Target, a DUF4177 domain-containing protein from Rhodobacterales: MKNMLTYALCAVALSLTLSLPTTASAAECYADYKAKKDAPLRLHYGVVVLQNGCDKASAQREVAARIGQDGWTLLNVLSVFDSSQLAGKEASAGQFYLRY

Starting nanobody (both chains are numbered sequentially): QVQLVESGGGSVQAGGSLRLSCAASGNISRIIEMGWFRQAPGKEREGVAALLVDDGDSYYADSVKGRFTVSLDNAKNTVYLQMNSLKPEDTALYYCAAEVSEESPRNGGYRYKEYWGQGTQVTVSA

Predicted complex (target, then binder):
């Protein structure tokens, strides 16, 4: 009987912490960026959805890591924006639109 | 279909200049990137210069920086490579390549395709 009261308190505490809001639900953040490869020399313009913050410094780290897995080097992040500014970017980004 | 045709190759003495052209024709919706590549005898093909069309940004191999300039004429769908201060090591077959974005008629999405020219010879004598 001692352990049943302990489990009830732990369950309530876990449920309260799981119900606490996080910042992850608020922002639809995107970045557009430029990248290069060297073998062969190629460039691309791309668009990604950001998962780790909506500031340019965070975007630069996140984009560099994600595209780097496919051998791309980030040149720079151009802007960080919400979904209202996605229009027209698919035509410019081509295959690199929301790819990474 | 898109076709790329290079021109402007030839023979020149070291220190000279050449201007290559690459004319794109066919059913072109949007050119995203154009680049120049070269292959010398017995060597692997290497990238020389590339251009992102929408931004006008250009990028160069270290071996050609300050000597070569890539540019675009949007009205003619033509990319140029101005090659100055040419060296014998610049001797190669030069290729144009383009990445083109094509709108898919069935789904409203986009496809990309890469097109290559046949190449134009550049020979630089000492």
């Amino acid at each position: 009987m001692k352990n049943m009261l302990t489990y009830a308190l732990c369950a309530v505490a876990l449920s309260l912490t799981l119900s606490l809001p996080t910042t992850a639900s608020a922002a639809e953040c995107y970045a557009d960026y430029k990248a290069k490869k060297d073998a062969p020399l190629r460039l691309h313009y791309g668009v990604v959805v950001l998962q780790n913050g909506c500031d340019k410094a965070s975007a630069q780290r996140e984009v560099a890591a994600r595209i780097g897995q496919d051998g791309w080097t980030l040149l720079n992040v151009l802007s960080v924006f919400d979904s209202s500014q996605l229009a027209g970017k698919e035509a410019s980004a081509g295959q690199f639109y929301l790819r990474y | 279909q898109v076709q790329l045709v290079e021109s402007g190759g030839g023979s020149v003495q070291a220190g000279g200049s050449l201007r290559l052209s690459c004319a794109a024709s066919g059913n072109i919706s949007r050119i995203i990137e154009m680049g120049w590549f070269r292959q010398a005898p017995g060597k692997e093909r290497e990238g020389v210069a590339a251009l992102l069309v929408d931004d006008g940004d250009s990028y160069y191999a270290d071996s050609v920086k300050g000597r070569f300039t890539v540019s675009l004429d949007n009205a003619k769908n033509t990319v140029y490579l101005q090659m100055n201060s040419l060296k014998p090591e610049d001797t190669a077959l030069y290729y144009c390549a383009a990445e083109v974005s094509e709108e898919s008629p069935r789904n409203g999405g986009y496809r990309y395709k890469e097109y290559w020219g046949q190449g134009t010879q550049v020979t630089v004598s000492a």

All structures and outcomes here are computed predictions, unverified by measurement.

## Design 1

Problem: Is the starting binder improved by L52F+Y110L?

Solution: It appears so, by a large predicted margin. The start has no reliable placement. Now F52 in CDR2 packs against target strand residues K34, L43, H44 and L75, while L110 in CDR3 meets target E90 and A91 and forms a backbone hydrogen bond with Q95. A broad, nonpolar ring plausibly suits the leucine-bearing strands, though the substitutions share the credit. This becomes the incumbent, the best design so far.

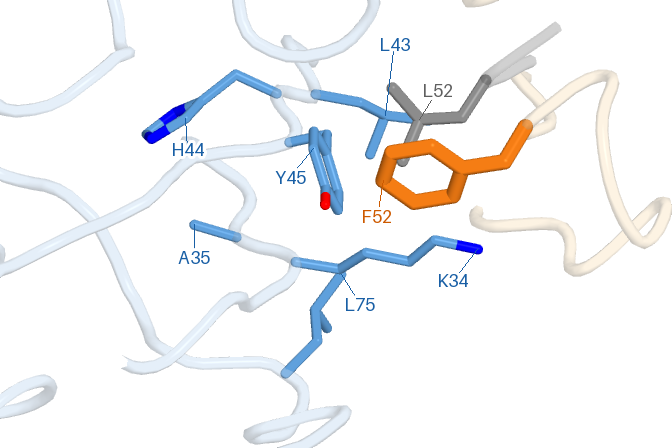
L52F beside target K34, L43, H44 and L75, with the old side chain gray, the new orange and target residues blue. In every panel, a dashed line is a polar contact in that particular model; the text counts only contacts that most of the models share.

## Design 2

Problem: What is the expected affinity change for R30W+E33K+Y59F+L110V?

Solution: A large predicted decrease. W30 gains packing on target A91, K33 hydrogen-bonds to the target L43 backbone, and F59 adds target L41. However, the shorter V110 loses target E90 and Q95, and binder Y112 loses contacts with target S92, A93 and Q95. A loosened CDR3 may outweigh the gains.

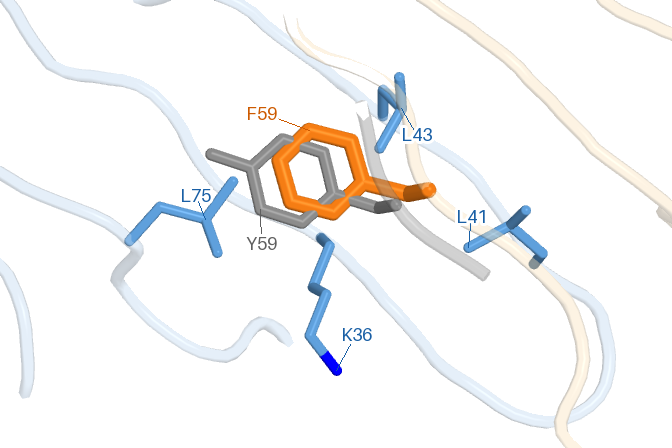
Y59F with target K36, L41, L43 and L75.

## Design 3

Problem: Does D55Y+E114D enhance binding to the target?

Solution: No, predicted binding falls sharply, and no convincing pose remains. Binder D55 and E114 form salt bridges with target K34 and R42, respectively, in the incumbent. Tyrosine removes one charge, and aspartate may hold the other too far from its partner.

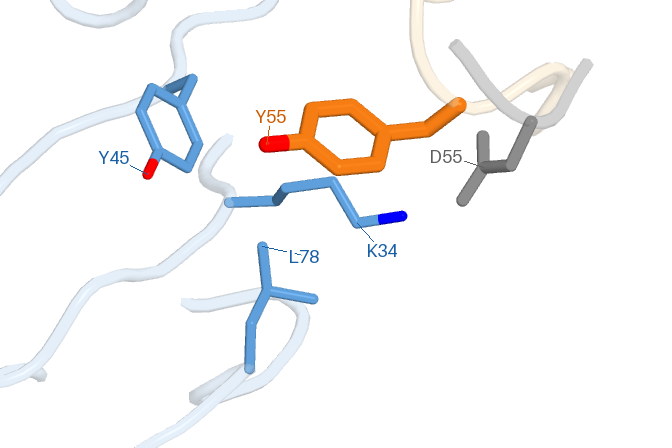
D55Y with target K34, Y45 and L78.

## Design 4

Problem: Is binding lower or higher after E33I+S101R+R111V+Y112K?

Solution: Higher, the model predicts. In CDR1, I33 adds target H44 to its L43 packing, plausibly a better setting for a nonpolar residue than an acid. R101 trades a hydrogen bond to target A91 for packing on A91 and S92, and binder E102 gains a backbone bond to A91.

V111 loses only glancing contacts, but K112 gives up the tyrosine's extensive packing and hydrogen bonds, and binder L110 loses its bond to target Q95. The contacts therefore explain the gain only partly. All four substitutions enter the incumbent.

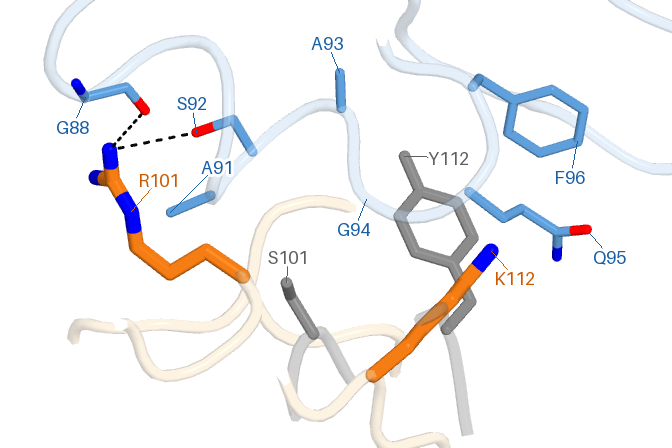
Y112K and S101R near target A91 through F96.

## Design 5

Problem: Can I33W+F52D be regarded as beneficial for engaging the target?

Solution: No, it is predicted to be highly detrimental, leaving the binder's position uncertain. Both original residues pack on target L43 and H44. Tryptophan may crowd that surface, while aspartate brings a charge to a largely nonpolar contact.

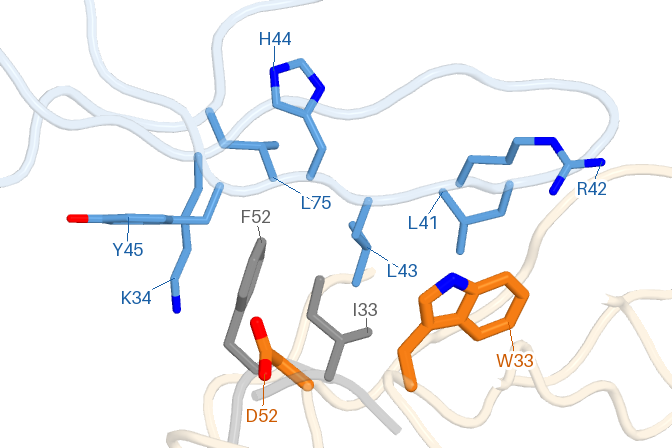
F52D and I33W with target K34, L43, H44 and L75.

## Design 6

Problem: Is the incumbent improved by D54E+D55H?

Solution: It appears not; predicted binding worsens greatly. Both CDR2 aspartates originally pair with target K34. The longer E54 makes no lasting contact, and H55 offers only a hydrogen bond. Binder D57 picks up a salt bridge to that lysine, apparently too little compensation, and binder E102 loses its bond to target A91.

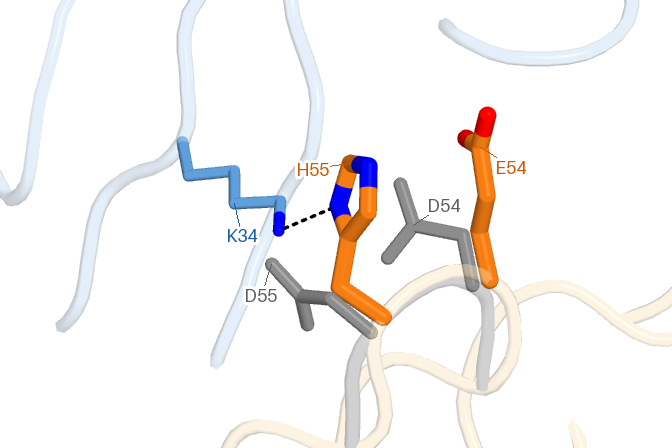
D55H and D54E with target K34.

## Design 7

Problem: What affinity change is expected for L51F+D55E+K112H+E114G?

Solution: A steep drop is predicted, with a shifted pose. E55 rests on target Y45 instead of pairing with K34, and G114 cannot bridge to target R42. F51 loses a faint touch on target L43, while H112 only grazes target A91 through G94. Since E55 remains acidic, charge alone seems insufficient to keep its salt bridge.

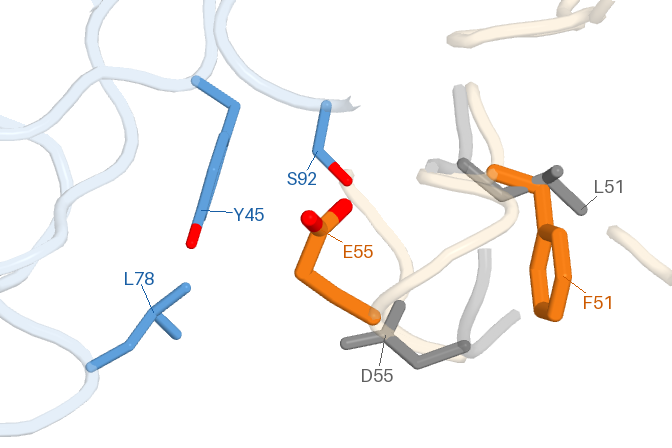
D55E and L51F near target Y45, L78 and S92, with the old binder laid onto the new pose.

## Design 8

Problem: Does I32Y+F52W enhance binding?

Solution: No, it greatly reduces predicted binding. W52 keeps the phenylalanine's partners and adds target Y45, but Y32 loses a light touch on target S92. Binder I33 also leaves target H44, and binder E102 loses its bond to target A91. The added bulk may disturb neighbouring contacts.

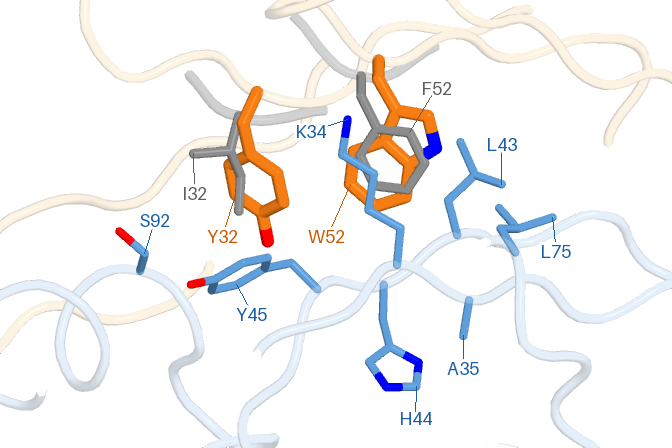
F52W and I32Y with target K34, L43, H44, Y45, L75 and S92.

## Design 9

Problem: Is binding lower or higher after D55S+Y59E+R101W+K112I?

Solution: Much lower, by prediction. E59 adds a salt bridge to target K36, W101 shifts its packing to target A93 through Q95, and I112 reaches target Q95. Against this, S55 reduces the target K34 salt bridge to a hydrogen bond, and binder I33, F37 and E102 lose contacts. With new salt bridges also coming from binder D57 and E99, the contacts do not clearly explain so large a decline.

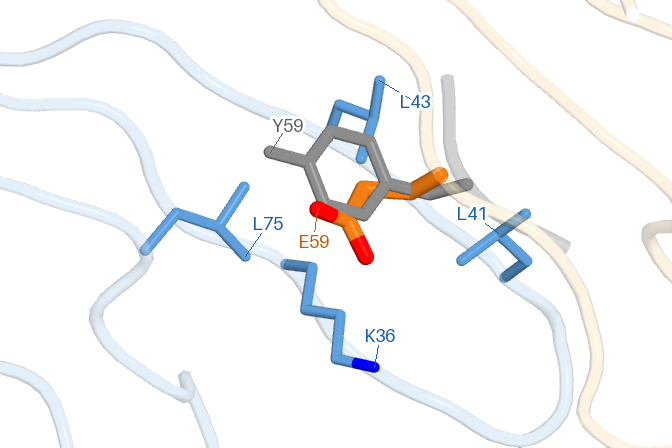
Y59E with target K36, L41, L43 and L75.

## Design 10

Problem: Can F52V+D54S+E99D+E114S be considered beneficial?

Solution: No, the model finds it very harmful and cannot place the binder with confidence. Valine shrinks the side chain covering target L43 and L75, and the serines remove acids paired with target K34 and R42. Binder E99 only brushes target L43, so its shortening may matter less.

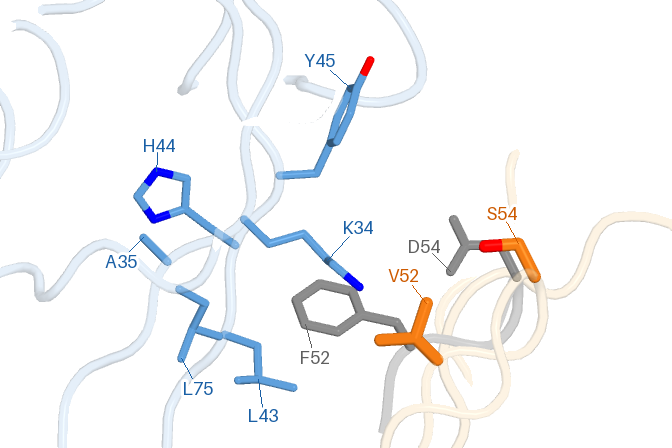
F52V and D54S with target K34, L43, H44 and L75.

## Design 11

Problem: Is the incumbent improved by D54H+Y59I?

Solution: It appears not; predicted binding is far weaker, with no dependable pose. Histidine removes a negative charge facing target K34, and isoleucine replaces a ring lying across target K36, L43 and L75. Either loss could be responsible.

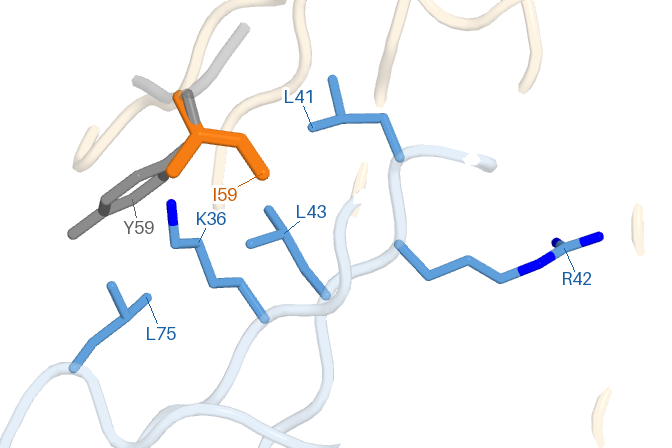
Y59I with target K36, L43 and L75.

## Design 12

Problem: What is the expected affinity change for I32F+E114Y?

Solution: A large computed decrease. F32 packs on target Y45 instead of brushing S92, while Y114 forfeits the salt bridge to target R42 and finds no stable replacement. As with Y32 earlier, binder I33 loses target H44 and binder E102 loses its bond to target A91.

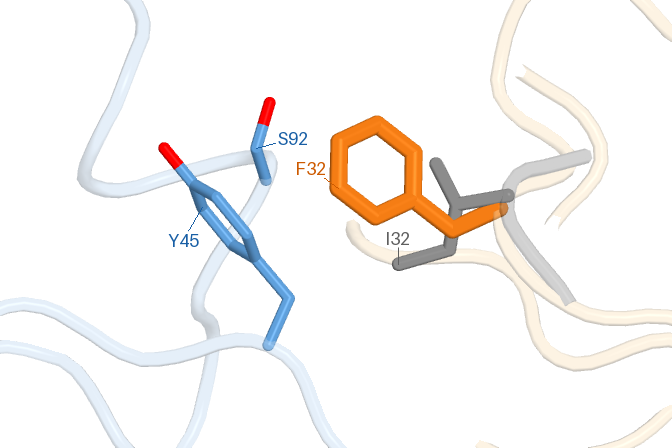
I32F with target Y45 and S92.

## Design 13

Problem: Does F52L+D55N+Y59F+L110V enhance binding?

Solution: No, predicted binding drops heavily and the pose becomes unreliable. L52 gives up the ring on the target's strands, and N55 lacks the charge that pairs with target K34. F59 drops a hydroxyl, and V110 shortens a residue with no steady contact in this incumbent. Modest changes can apparently be costly together.

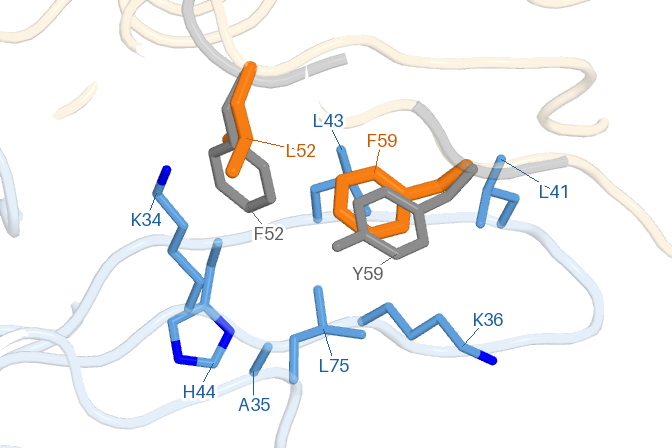
F52L and Y59F near target K34, L43 and L75, with the variant laid onto the earlier pose.

## Design 14

Problem: Is binding lower or higher after L51P+D55Y?

Solution: Far lower in the model, which settles on no clear pose. Tyrosine again removes an acid paired with target K34. Binder L51 scarcely meets target L43, but proline could distort the backbone beside binder F52.

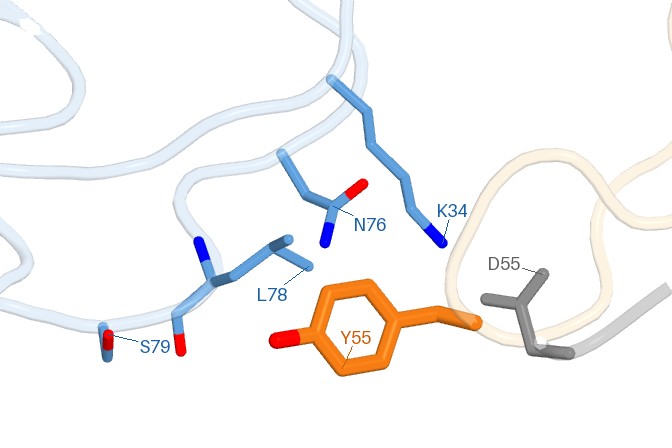
D55Y near target K34, N76, L78 and S79, with the variant laid onto the earlier pose.

## Design 15

Problem: Can L51R+F52M+D54N+E114R be regarded as beneficial?

Solution: No, it is predicted to be severely detrimental, and no trustworthy placement emerges. N54 neutralizes a partner of target K34, while R114 reverses the charge facing target R42 and may repel it. M52 replaces the packing ring with a flexible chain, and R51 adds positive charge next door.

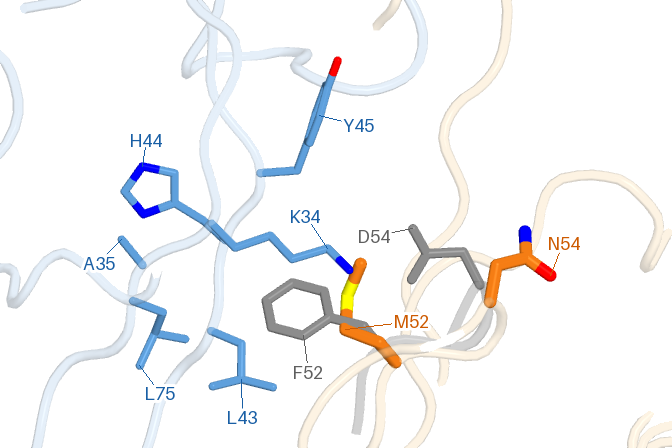
F52M and D54N near target K34, L43, H44 and L75, with the variant laid onto the earlier pose.

## Design 16

Problem: Is the incumbent improved by I32L+E102A?

Solution: It appears so; predicted binding strengthens. L32 packs on target S92, which isoleucine only brushed. A102 loses target G94 but keeps its packing and backbone bond with A91, a bond that needs no long side chain. Binder L110 now packs on target G94 and regains its bond to Q95, and binder K112 bonds to the target S92 backbone. A better-seated CDR3 may outweigh binder I33 losing target H44. Both substitutions are carried forward.

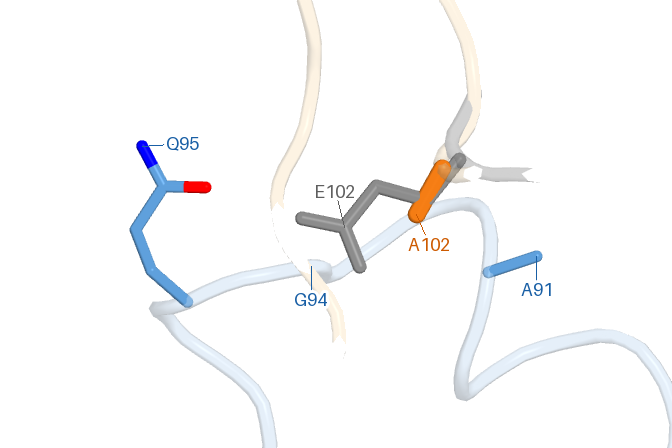
E102A with target A91, G94 and Q95.

## Design 17

Problem: What affinity change is expected for E99D+K112T?

Solution: A predicted decrease. Binder K112 in the new incumbent hydrogen-bonds with target Y45, S92 and Q95, whereas the short T112 merely skims target A93 and G94. Binder L110 loses target G94 and Q95 too. Position 99 makes only faint contacts either way, so lysine's lost reach is the likelier cause.

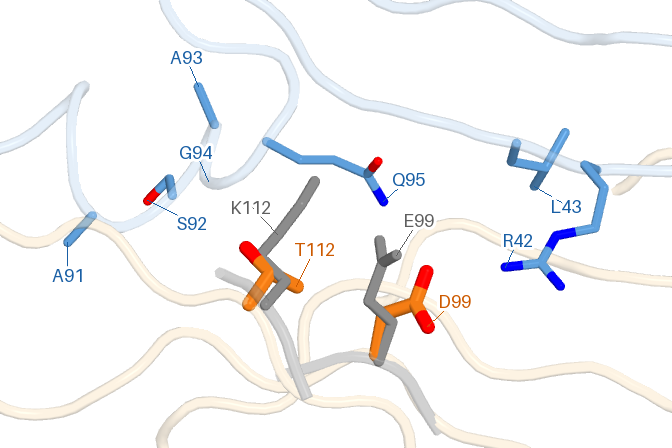
K112T and E99D near target R42, L43 and A91 through Q95.

## Design 18

Problem: Does F52L+Y59P+E99R+L110V enhance binding?

Solution: No, it is predicted to weaken binding greatly, leaving the pose unresolved. Both rings covering target L43 and L75 are removed. V110 shortens the side chain packed on target G94 and Y97, and R99 adds positive charge near a basic surface.

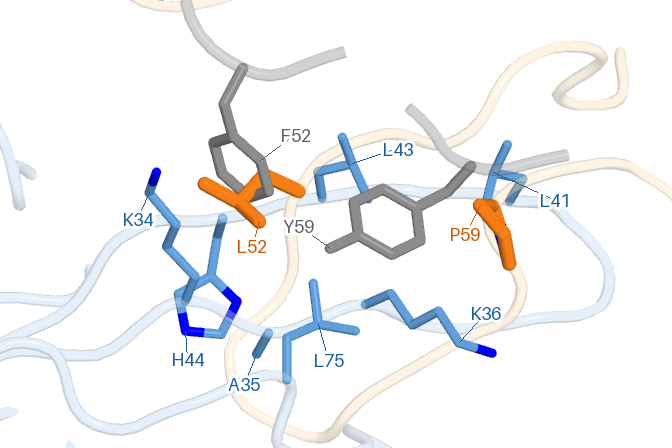
F52L and Y59P near target K34, L43 and L75, with the variant laid onto the earlier pose.

## What the target wants

Design 16 is the best overall, with a confidently modelled interface and far better predicted binding than the start: QVQLVESGGGSVQAGGSLRLSCAASGNISRILIMGWFRQAPGKEREGVAALFVDDGDSYYADSVKGRFTVSLDNAKNTVYLQMNSLKPEDTALYYCAAEVRAESPRNGGLVKKEYWGQGTQVTVSA

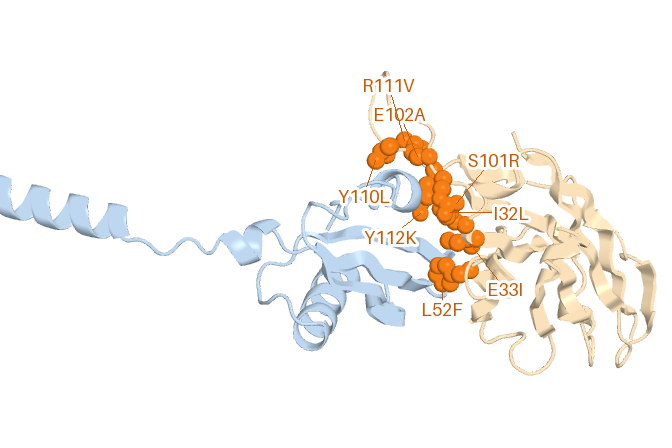
The final complex, with the target pale blue, the binder pale orange and side chains that differ from the start as orange spheres.

The predictions favor nonpolar cover for target L43 and L75, centred on binder F52 and Y59 and supported at L43 by binder I33 and A50. Beside this patch they favor acids: binder D54 and D55 for target K34, and binder E114 for target R42, on which framework residue F37 also packs.

Along the target's helix and loop from A91 to Y97, they favor close packing and backbone hydrogen bonds, supplied by binder L32, R101, A102, L110 and K112.

They disfavor replacing F52 or Y59, neutralizing or resizing the three acids, putting an aromatic ring at binder position 32, and shortening L110 or K112. Because every design combines substitutions, these preferences for individual positions remain inferences.